# Changes to a minibinder against archaeal elongation factor 1-beta

The target was elongation factor 1-beta from Archaea, with the sequence: MGEVIVTIKILPEDSAININQLKERVNSKLDKICKVAKMEVQEIAFGLKAVKAQVIIPDAEGEIDKVESSITGIEGVGQVDTEDMSLL

The starting minibinder had the sequence: SESEIEEFIEFAKENPKLAQRVLISLLADMAEEEEGGGGRRRRRKWKNEEVLEYYEILRNLPKEDLLELIPVVLEIIKEAEEEQ

Here is the predicted structure of the unmutated complex.
């Protein structure tokens, strides 16, 4: 049927995590399992930052769970928020 | 409740990294709410059950109580990290 573009916010375990290194770890993992459309650092508050990723995955059951589980297992990831999913 | 707030304060003194993760999640929610995106979050994945438990407790506080608590806990976290 098609693909979805998914926006995922990845929050660090704490503020001591080097956000650029976290971004690279996430990018390396995601490149192996899906198309990465965009990845950037986002300012949150009080000097805290997050990685915001847009990925393209098949519109099928289990595909988003696979992505979320892969990101959750990365060193330095504290939380994974899936914010938007849109059909392409 | 007041006893749950006191429990979190003691938790933050012993576990400043985990308490920080609770605060990061709450602050992210507040920032998204103010930007008009608060109803668009579809899924959230948590790594630590204690962080989730405290997040749920604290997110249910009146906003004004939460705003008063945040600076207090940030100072506790800062002091705990300086002693380590």
């Amino acid at each position: 049927m098609g693909e979805v573009i998914v926006t995922i916010k990845i929050l660090p375990e704490d503020s001591a995590i080097n956000i650029n290194q976290l971004k690279e770890r996430v990018n390396s993992k995601l490149d192996k399992i899906c198309k990465v459309a965009k990845m950037e650092v986002q300012e949150i508050a009080f000097g805290l930052k997050a990685v915001k990723a847009q990925v393209i995955i098949p519109d099928a059951e289990g595909e988003i769970d696979k992505v979320e589980s892969s990101i959750t297992g990365i060193e330095g990831v504290g939380q994974v928020d899936t914010e938007d999913m849109s059909l392409l | 409740s007041e006893s749950e707030i006191e429990e979190f304060i003691e938790f933050a003194k012993e576990n400043p990294k985990l308490a920080q993760r609770v605060l990061i999640s709450l602050l992210a929610d507040m920032a998204e709410e103010e930007e008009g995106g608060g109803g668009r979050r579809r899924r959230r994945k948590w790594k630590n059950e204690e962080v989730l438990e405290y997040y749920e407790i604290l997110r249910n506080l009146p906003k004004e109580d939460l705003l008063e608590l945040i600076p207090v806990v940030l100072e506790i976290i800062k002091e705990a990290e300086e002693e380590q």

All structures and binding effects described here were predicted by computation, and none was measured.

Trial 1. With E32F, in its second helix, the binder scored about level with the starting design, which remained the parent. E32 had formed a salt bridge with target K9 while lying near the like charge of target E83. Phenylalanine instead packed against target K9, L11 and Q42, and binder E35 took up a bridge to K9. Gains and losses may have cancelled.

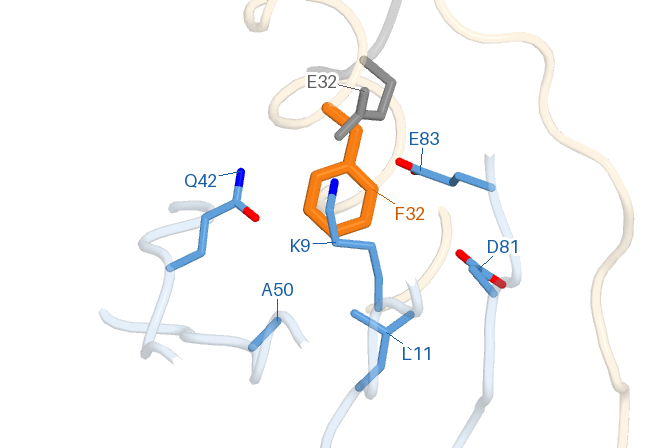
E32F near target K9, L11, Q42 and E83, with the old side chain in gray, the new one in orange and target residues in blue. Only one of the repeated predictions is pictured each time, with dashes for its possible hydrogen bonds; the text counts only contacts that most of the models share.

Trial 2. R21Q and A31H, both in helix 2, left predicted binding essentially unchanged and were not kept. Glutamine lay against target E13 as arginine had. Where alanine had lacked a steady contact, histidine reached target Q42 and I44 and hydrogen-bonded to the E43 backbone, but these additions brought no evident benefit.

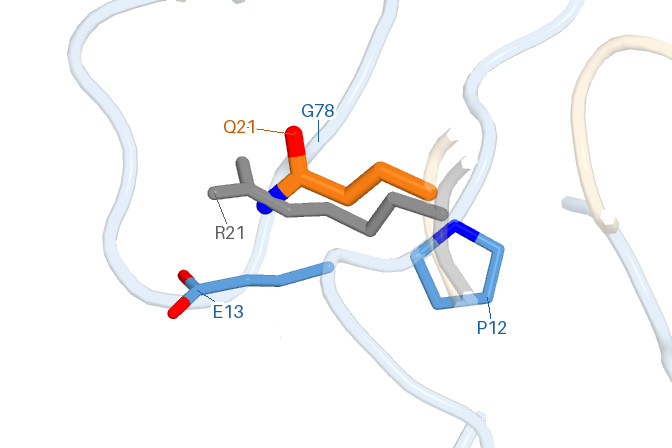
R21Q beside target P12, E13 and G78.

Trial 3. R42I, K45H and K47W, in and around the binder's strand, gave a far poorer predicted binder. In the parent, R42 and K45 had made backbone hydrogen bonds to target T82 and V80, respectively, and K47 had bonded to the backbone of target T72 and V77. The variant could not be placed reliably on the target, so disruption of this pairing was only a possible explanation.

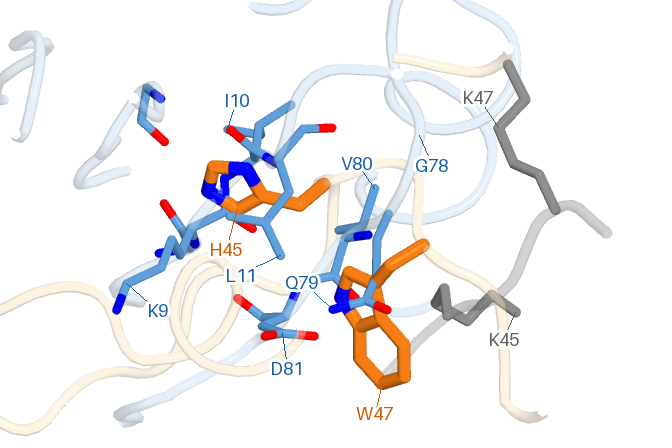
K47W and K45H, laid onto the parent's pose, with target G78, Q79, V80 and D81.

Trial 4. A28S in helix 2 and L74F in helix 4 together scored above the parent and were carried forward. Serine kept alanine's contact with target L11, added I44 and hydrogen-bonded to K9. Leucine 74 had rested on target F46, whereas phenylalanine only grazed F46 and L48. A small hydroxyl plausibly suited a spot where a lysine borders hydrophobic residues, although neither change was tested alone.

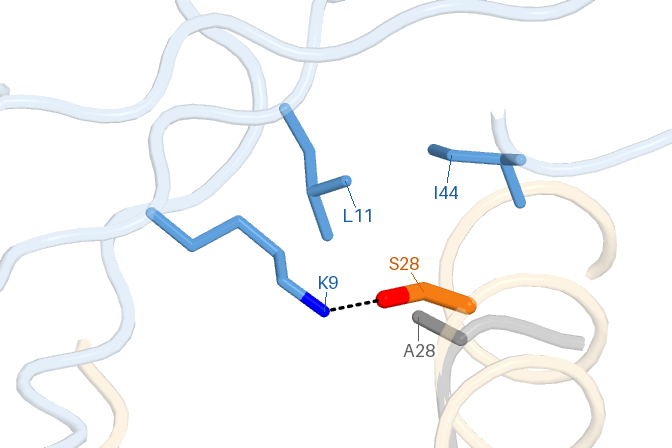
A28S with target K9, L11 and I44.

Trial 5. The variant carrying L27K, R42K and R43H scored below the parent. Strand residue R43 had packed against target I64, E68 and T82 and formed salt bridges with D65 and E68. Histidine kept the backbone bond to T82 and hydrogen-bonded to E68 but lost both bridges, a likely cost beside this acidic helix. Both new lysines retained their predecessors' contacts.

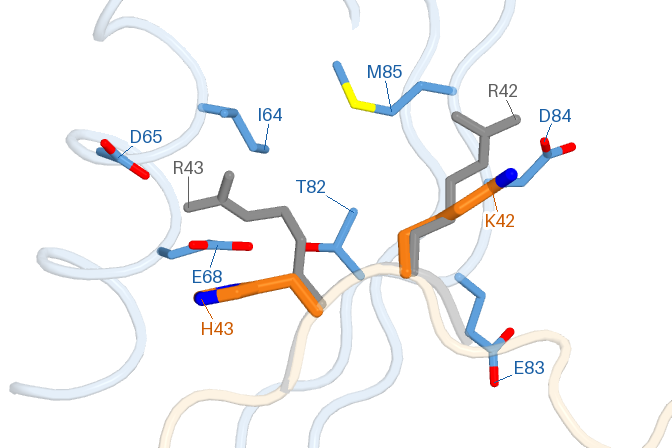
R43H and R42K with target D65, E68, T82 and D84.

Trial 6. R42S with R44N produced a much poorer predicted binder, for which no dependable bound structure emerged. In the parent, R42 had paired with the backbone of target T82, while R44 had lain against target Q79 and formed a salt bridge with D81. Removing two positive charges beside an acidic strand may have been responsible.

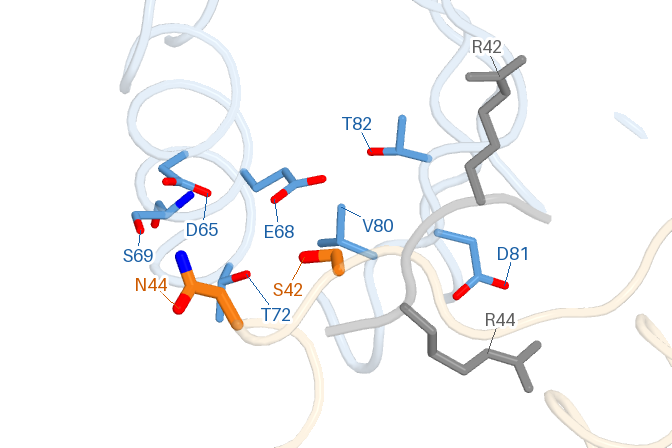
R42S and R44N, superimposed on the parent's pose, near target V80, D81 and T82.

Trial 7. Combining I24Y, R44L and K45N put the design far below the parent. I24, in helix 2, had nestled among target L11, D14 and L48, while the two strand residues had engaged target D81, E68 and V80. The variant's position on the target was uncertain, so crowding by tyrosine could not be distinguished from loss of charge on the strand.

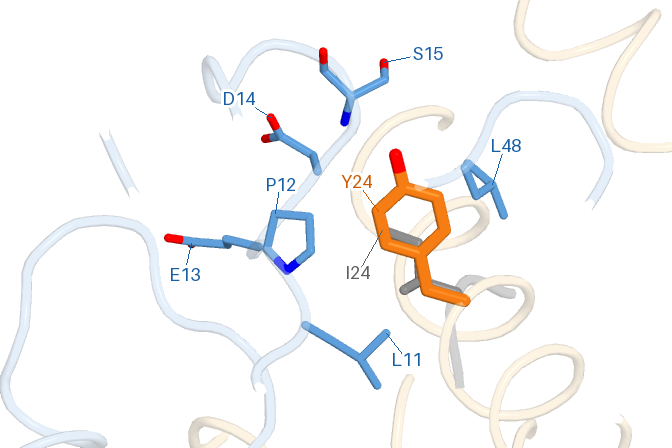
I24Y among target L11, P12, D14 and L48.

Trial 8. Q20I, I24F and L27F, all in helix 2, made a poorer predicted binder. Isoleucine gave up glutamine's hydrogen bonds to target S15, and F24 touched target P12 but no longer L11. F27 spread from target F46 onto I44, A45 and L48. This wider hydrophobic coverage apparently did not repay the lost polar bonds and altered fit.

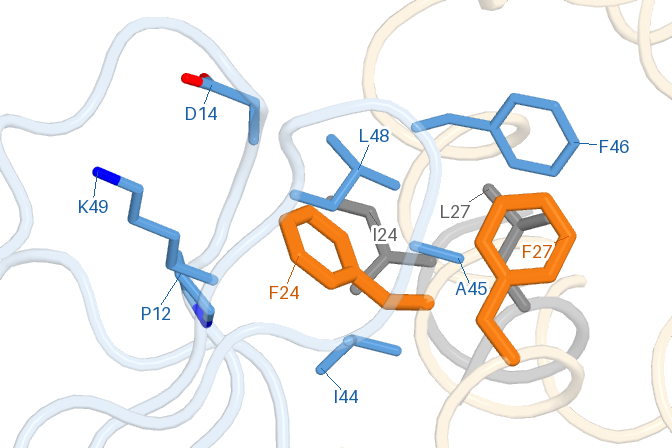
I24F and L27F with target P12, D14, I44, F46 and L48.

Trial 9. R21Q, E32D and R41Y yielded a better predicted binder, which became the parent. Q21 still touched target E13 but without a salt bridge, and D32 preserved the bridge to target K9. In the loop before the strand, tyrosine lay against target T82 and M85, where arginine had touched D81. Its ring may have packed more usefully, but its contribution was not isolated.

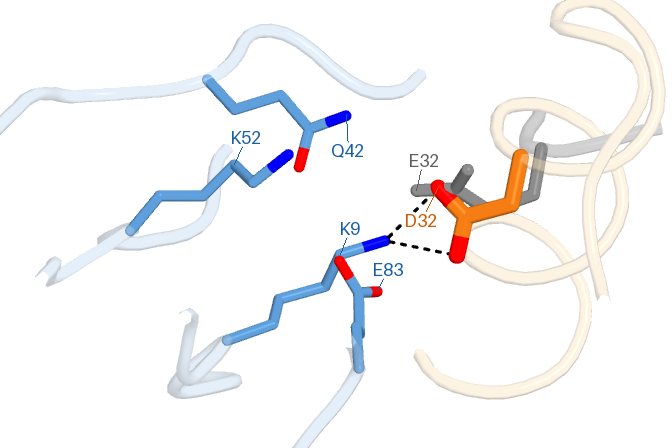
E32D near target K9, Q42, K52 and E83.

Trial 10. The single strand change K45R scored above the parent and was retained. Lysine had touched target E68 and paired with the V80 backbone. Arginine kept both interactions and added a salt bridge to E68, a hydrogen bond to S69 and packing against V80. Its longer reach and branched, charged tip probably let it engage the target's helix while the backbone stayed paired.

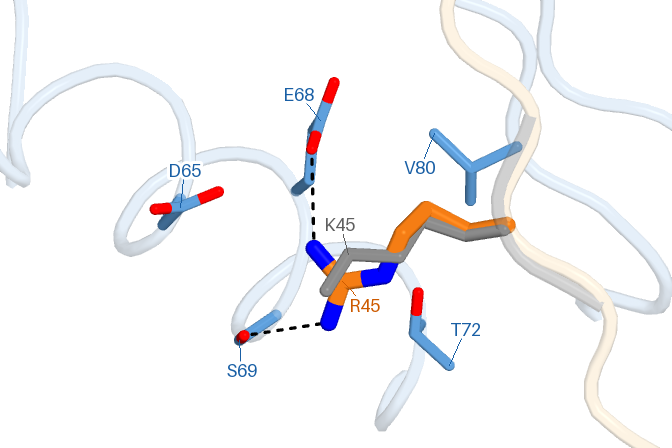
K45R with target D65, E68, S69 and V80.

Trial 11. With L27A, A31H, W46F and L67K, the design was a better predicted binder and replaced the parent. A27 still met target F46, now joined by binder M30, while K67 only brushed it. H31 added target Q42 and a backbone bond to E43, and the binder's new F46 lay on target Q79 as tryptophan had. Since the same histidine contacts had brought no gain in trial 2, they alone did not explain the improvement.

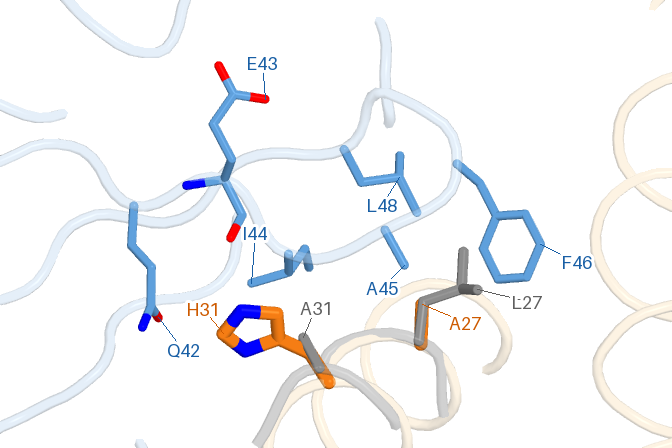
L27A and A31H beside target Q42, E43, I44 and F46.

Trial 12. Q21Y, R43V and I70Y scored far below the parent, and the model found no convincing placement. Q21 had bonded to the backbone of target E13, and I70, in helix 4, had rested on target F46. Valine could not reproduce R43's salt bridges to target D65 and E68, and the tyrosines may have been too bulky, but the cause remained unresolved.

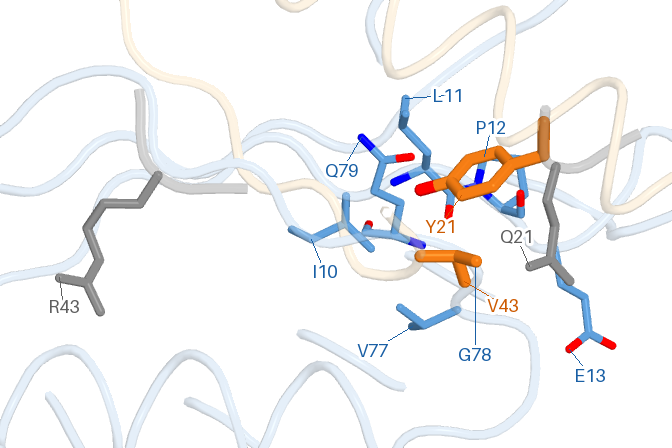
R43V and Q21Y, laid onto the parent's pose, with target P12, E13, G78 and Q79.

Trial 13. Q21R, A27F, Y41N and R45A gave a far poorer predicted binder. Alanine kept only the backbone bond to target V80, losing arginine's links to D65, E68 and S69. N41 scarcely reached the target, whereas tyrosine had packed against its E83 and M85. These losses seemingly outweighed R21's salt bridge to target E13 and F27's broader packing around target F46.

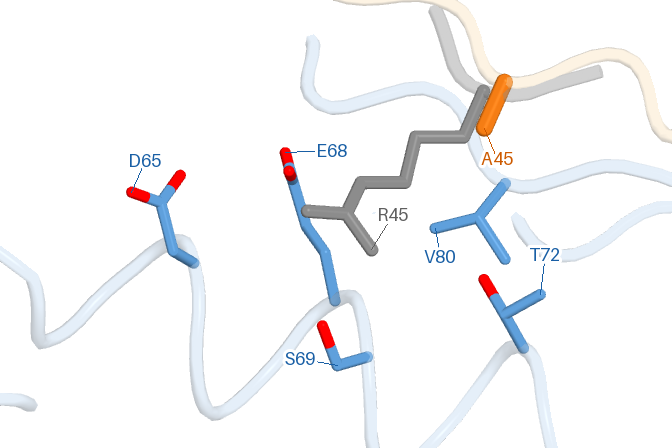
R45A with target D65, E68, S69 and V80.

Trial 14. E82A, near the end of helix 4, scored about the same as the parent and was not adopted. Neither side chain contacted the target steadily, consistent with a position outside the interface.

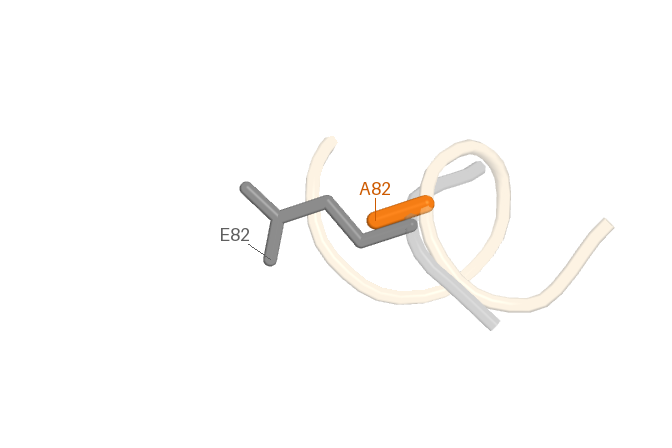
E82A, with no target residue near enough to be drawn.

Trial 15. Together, Q20H, H31S, Y41K and R43H scored far below the parent. H20 lacked the hydrogen bonds to target S15, S31 touched only target I44, and H43 again lost the bridges to target D65 and E68. K41 traded aromatic packing for a salt bridge to target E83, close to the like charge of target K9. Several losses probably added up.

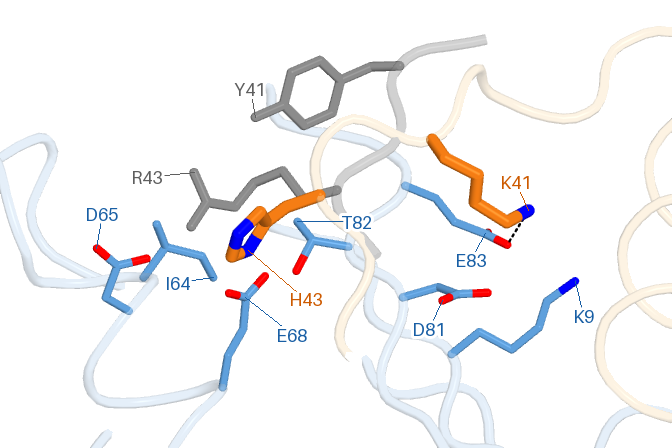
R43H and Y41K with target K9, D65, E68 and E83.

Trial 16. R40D and R43L made the design a poorer predicted binder. In the loop, D40 lost arginine's salt bridge to target E83. L43 retained only the backbone bond to target T82, and binder R45 lost its bridge to target D65. Backbone pairing apparently could not substitute for complementary charge on this acidic surface.

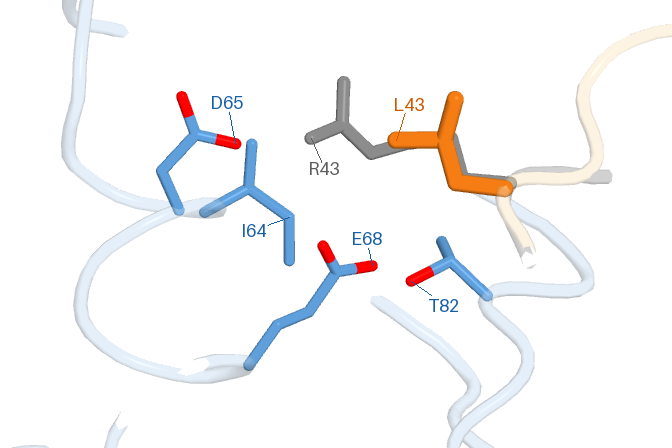
R43L near target I64, D65, E68 and T82.

Trial 17. The variant with I24T, R43K, F46Y and I70V was a much poorer predicted binder. Threonine kept target L11 but lost P12, D14 and L48. Lysine bridged to target D65 but not E68 and lacked arginine's packing, while Y46 and V70 kept the earlier contacts. Position 24 may have needed hydrophobic bulk, and position 43 more than charge alone.

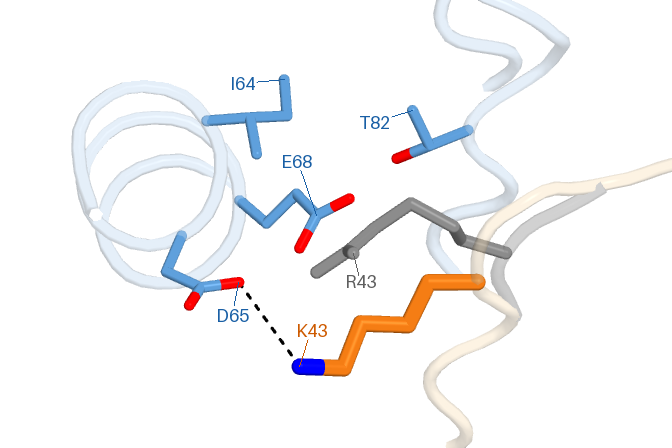
R43K near target I64, D65, E68 and T82.

Trial 18. A80V, in helix 4, made no appreciable difference to predicted binding, and the parent stood. Neither residue had a lasting target contact. Binder K17 stopped packing against target D14, at no apparent cost.

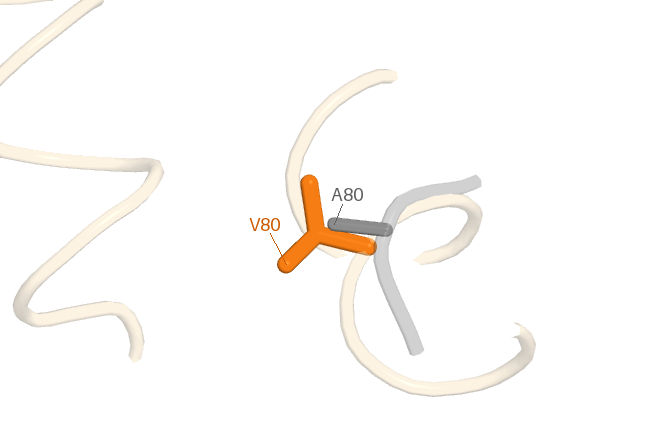
A80V, with no target residue within drawing distance.

Trial 19. R44G scored below the parent. Glycine made backbone hydrogen bonds to target Q79, V80 and D81 but lost the salt bridge to D81. The bridges to target D65 and E68 passed from binder R43 to R42, and binder S25 lost its bond to target Q79. This suggested that R44 had helped position the strand as well as supplying charge.

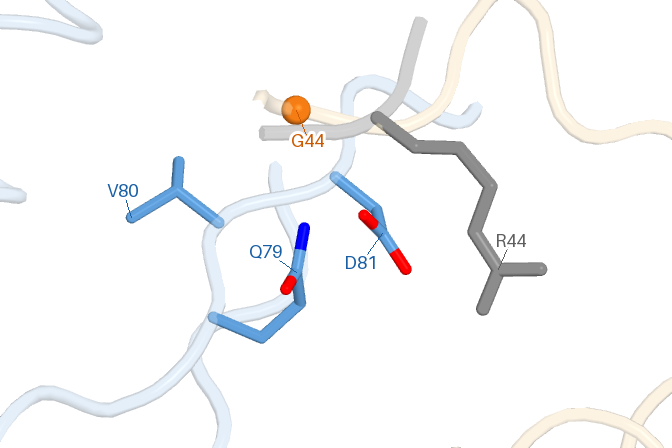
R44G with target Q79, V80 and D81.

The best design came from trial 11. It scored far above the starting design, had a confidently predicted interface, and carried R21Q, L27A, A28S, A31H, E32D, R41Y, K45R, W46F, L67K and L74F.

Its sequence was: SESEIEEFIEFAKENPKLAQQVLISLASDMHDEEEGGGGRYRRRRFKNEEVLEYYEILRNLPKEDLKELIPVVFEIIKEAEEEQ

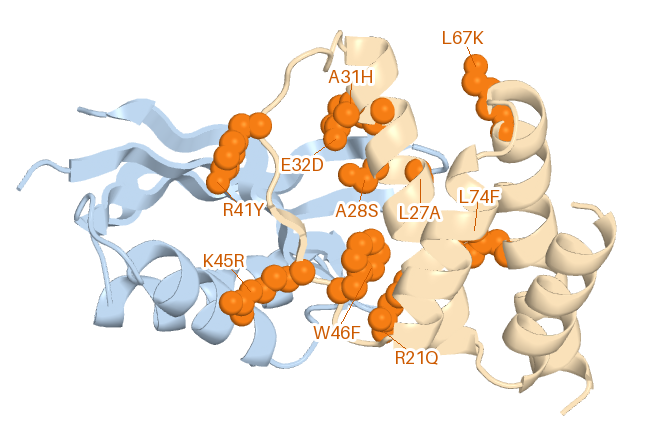
The final complex, with the target in pale blue, the binder in pale orange and side chains that differ from the start as orange spheres.

The predictions favored a binder strand paired with the target backbone at V80 and T82 and bearing arginines at positions 43, 44 and 45. R43 and R45 faced target D65 and E68, while R44 met target D81. Single changes supported arginine over lysine at 45 and over glycine at 44. Every replacement of R43, even by lysine, appeared in a poorer predicted binder, though always alongside other changes.

Along helix 2, the favored designs had glutamine at 20 to bond with target S15, isoleucine at 24 against target L11 and L48, and small residues at 27 and 28 beside target F46 and K9. Histidine at 31 met target Q42 and I44, and a loop tyrosine at 41 covered target M85. These preferences came from combined changes and were less certain. Position 32 tolerated an acidic or aromatic side chain, and the changes at 80 and 82 mattered little. The predictions argued against stripping positive charge from the strand, placing glycine at 44 or, more tentatively, introducing aromatic bulk at 24 and 27.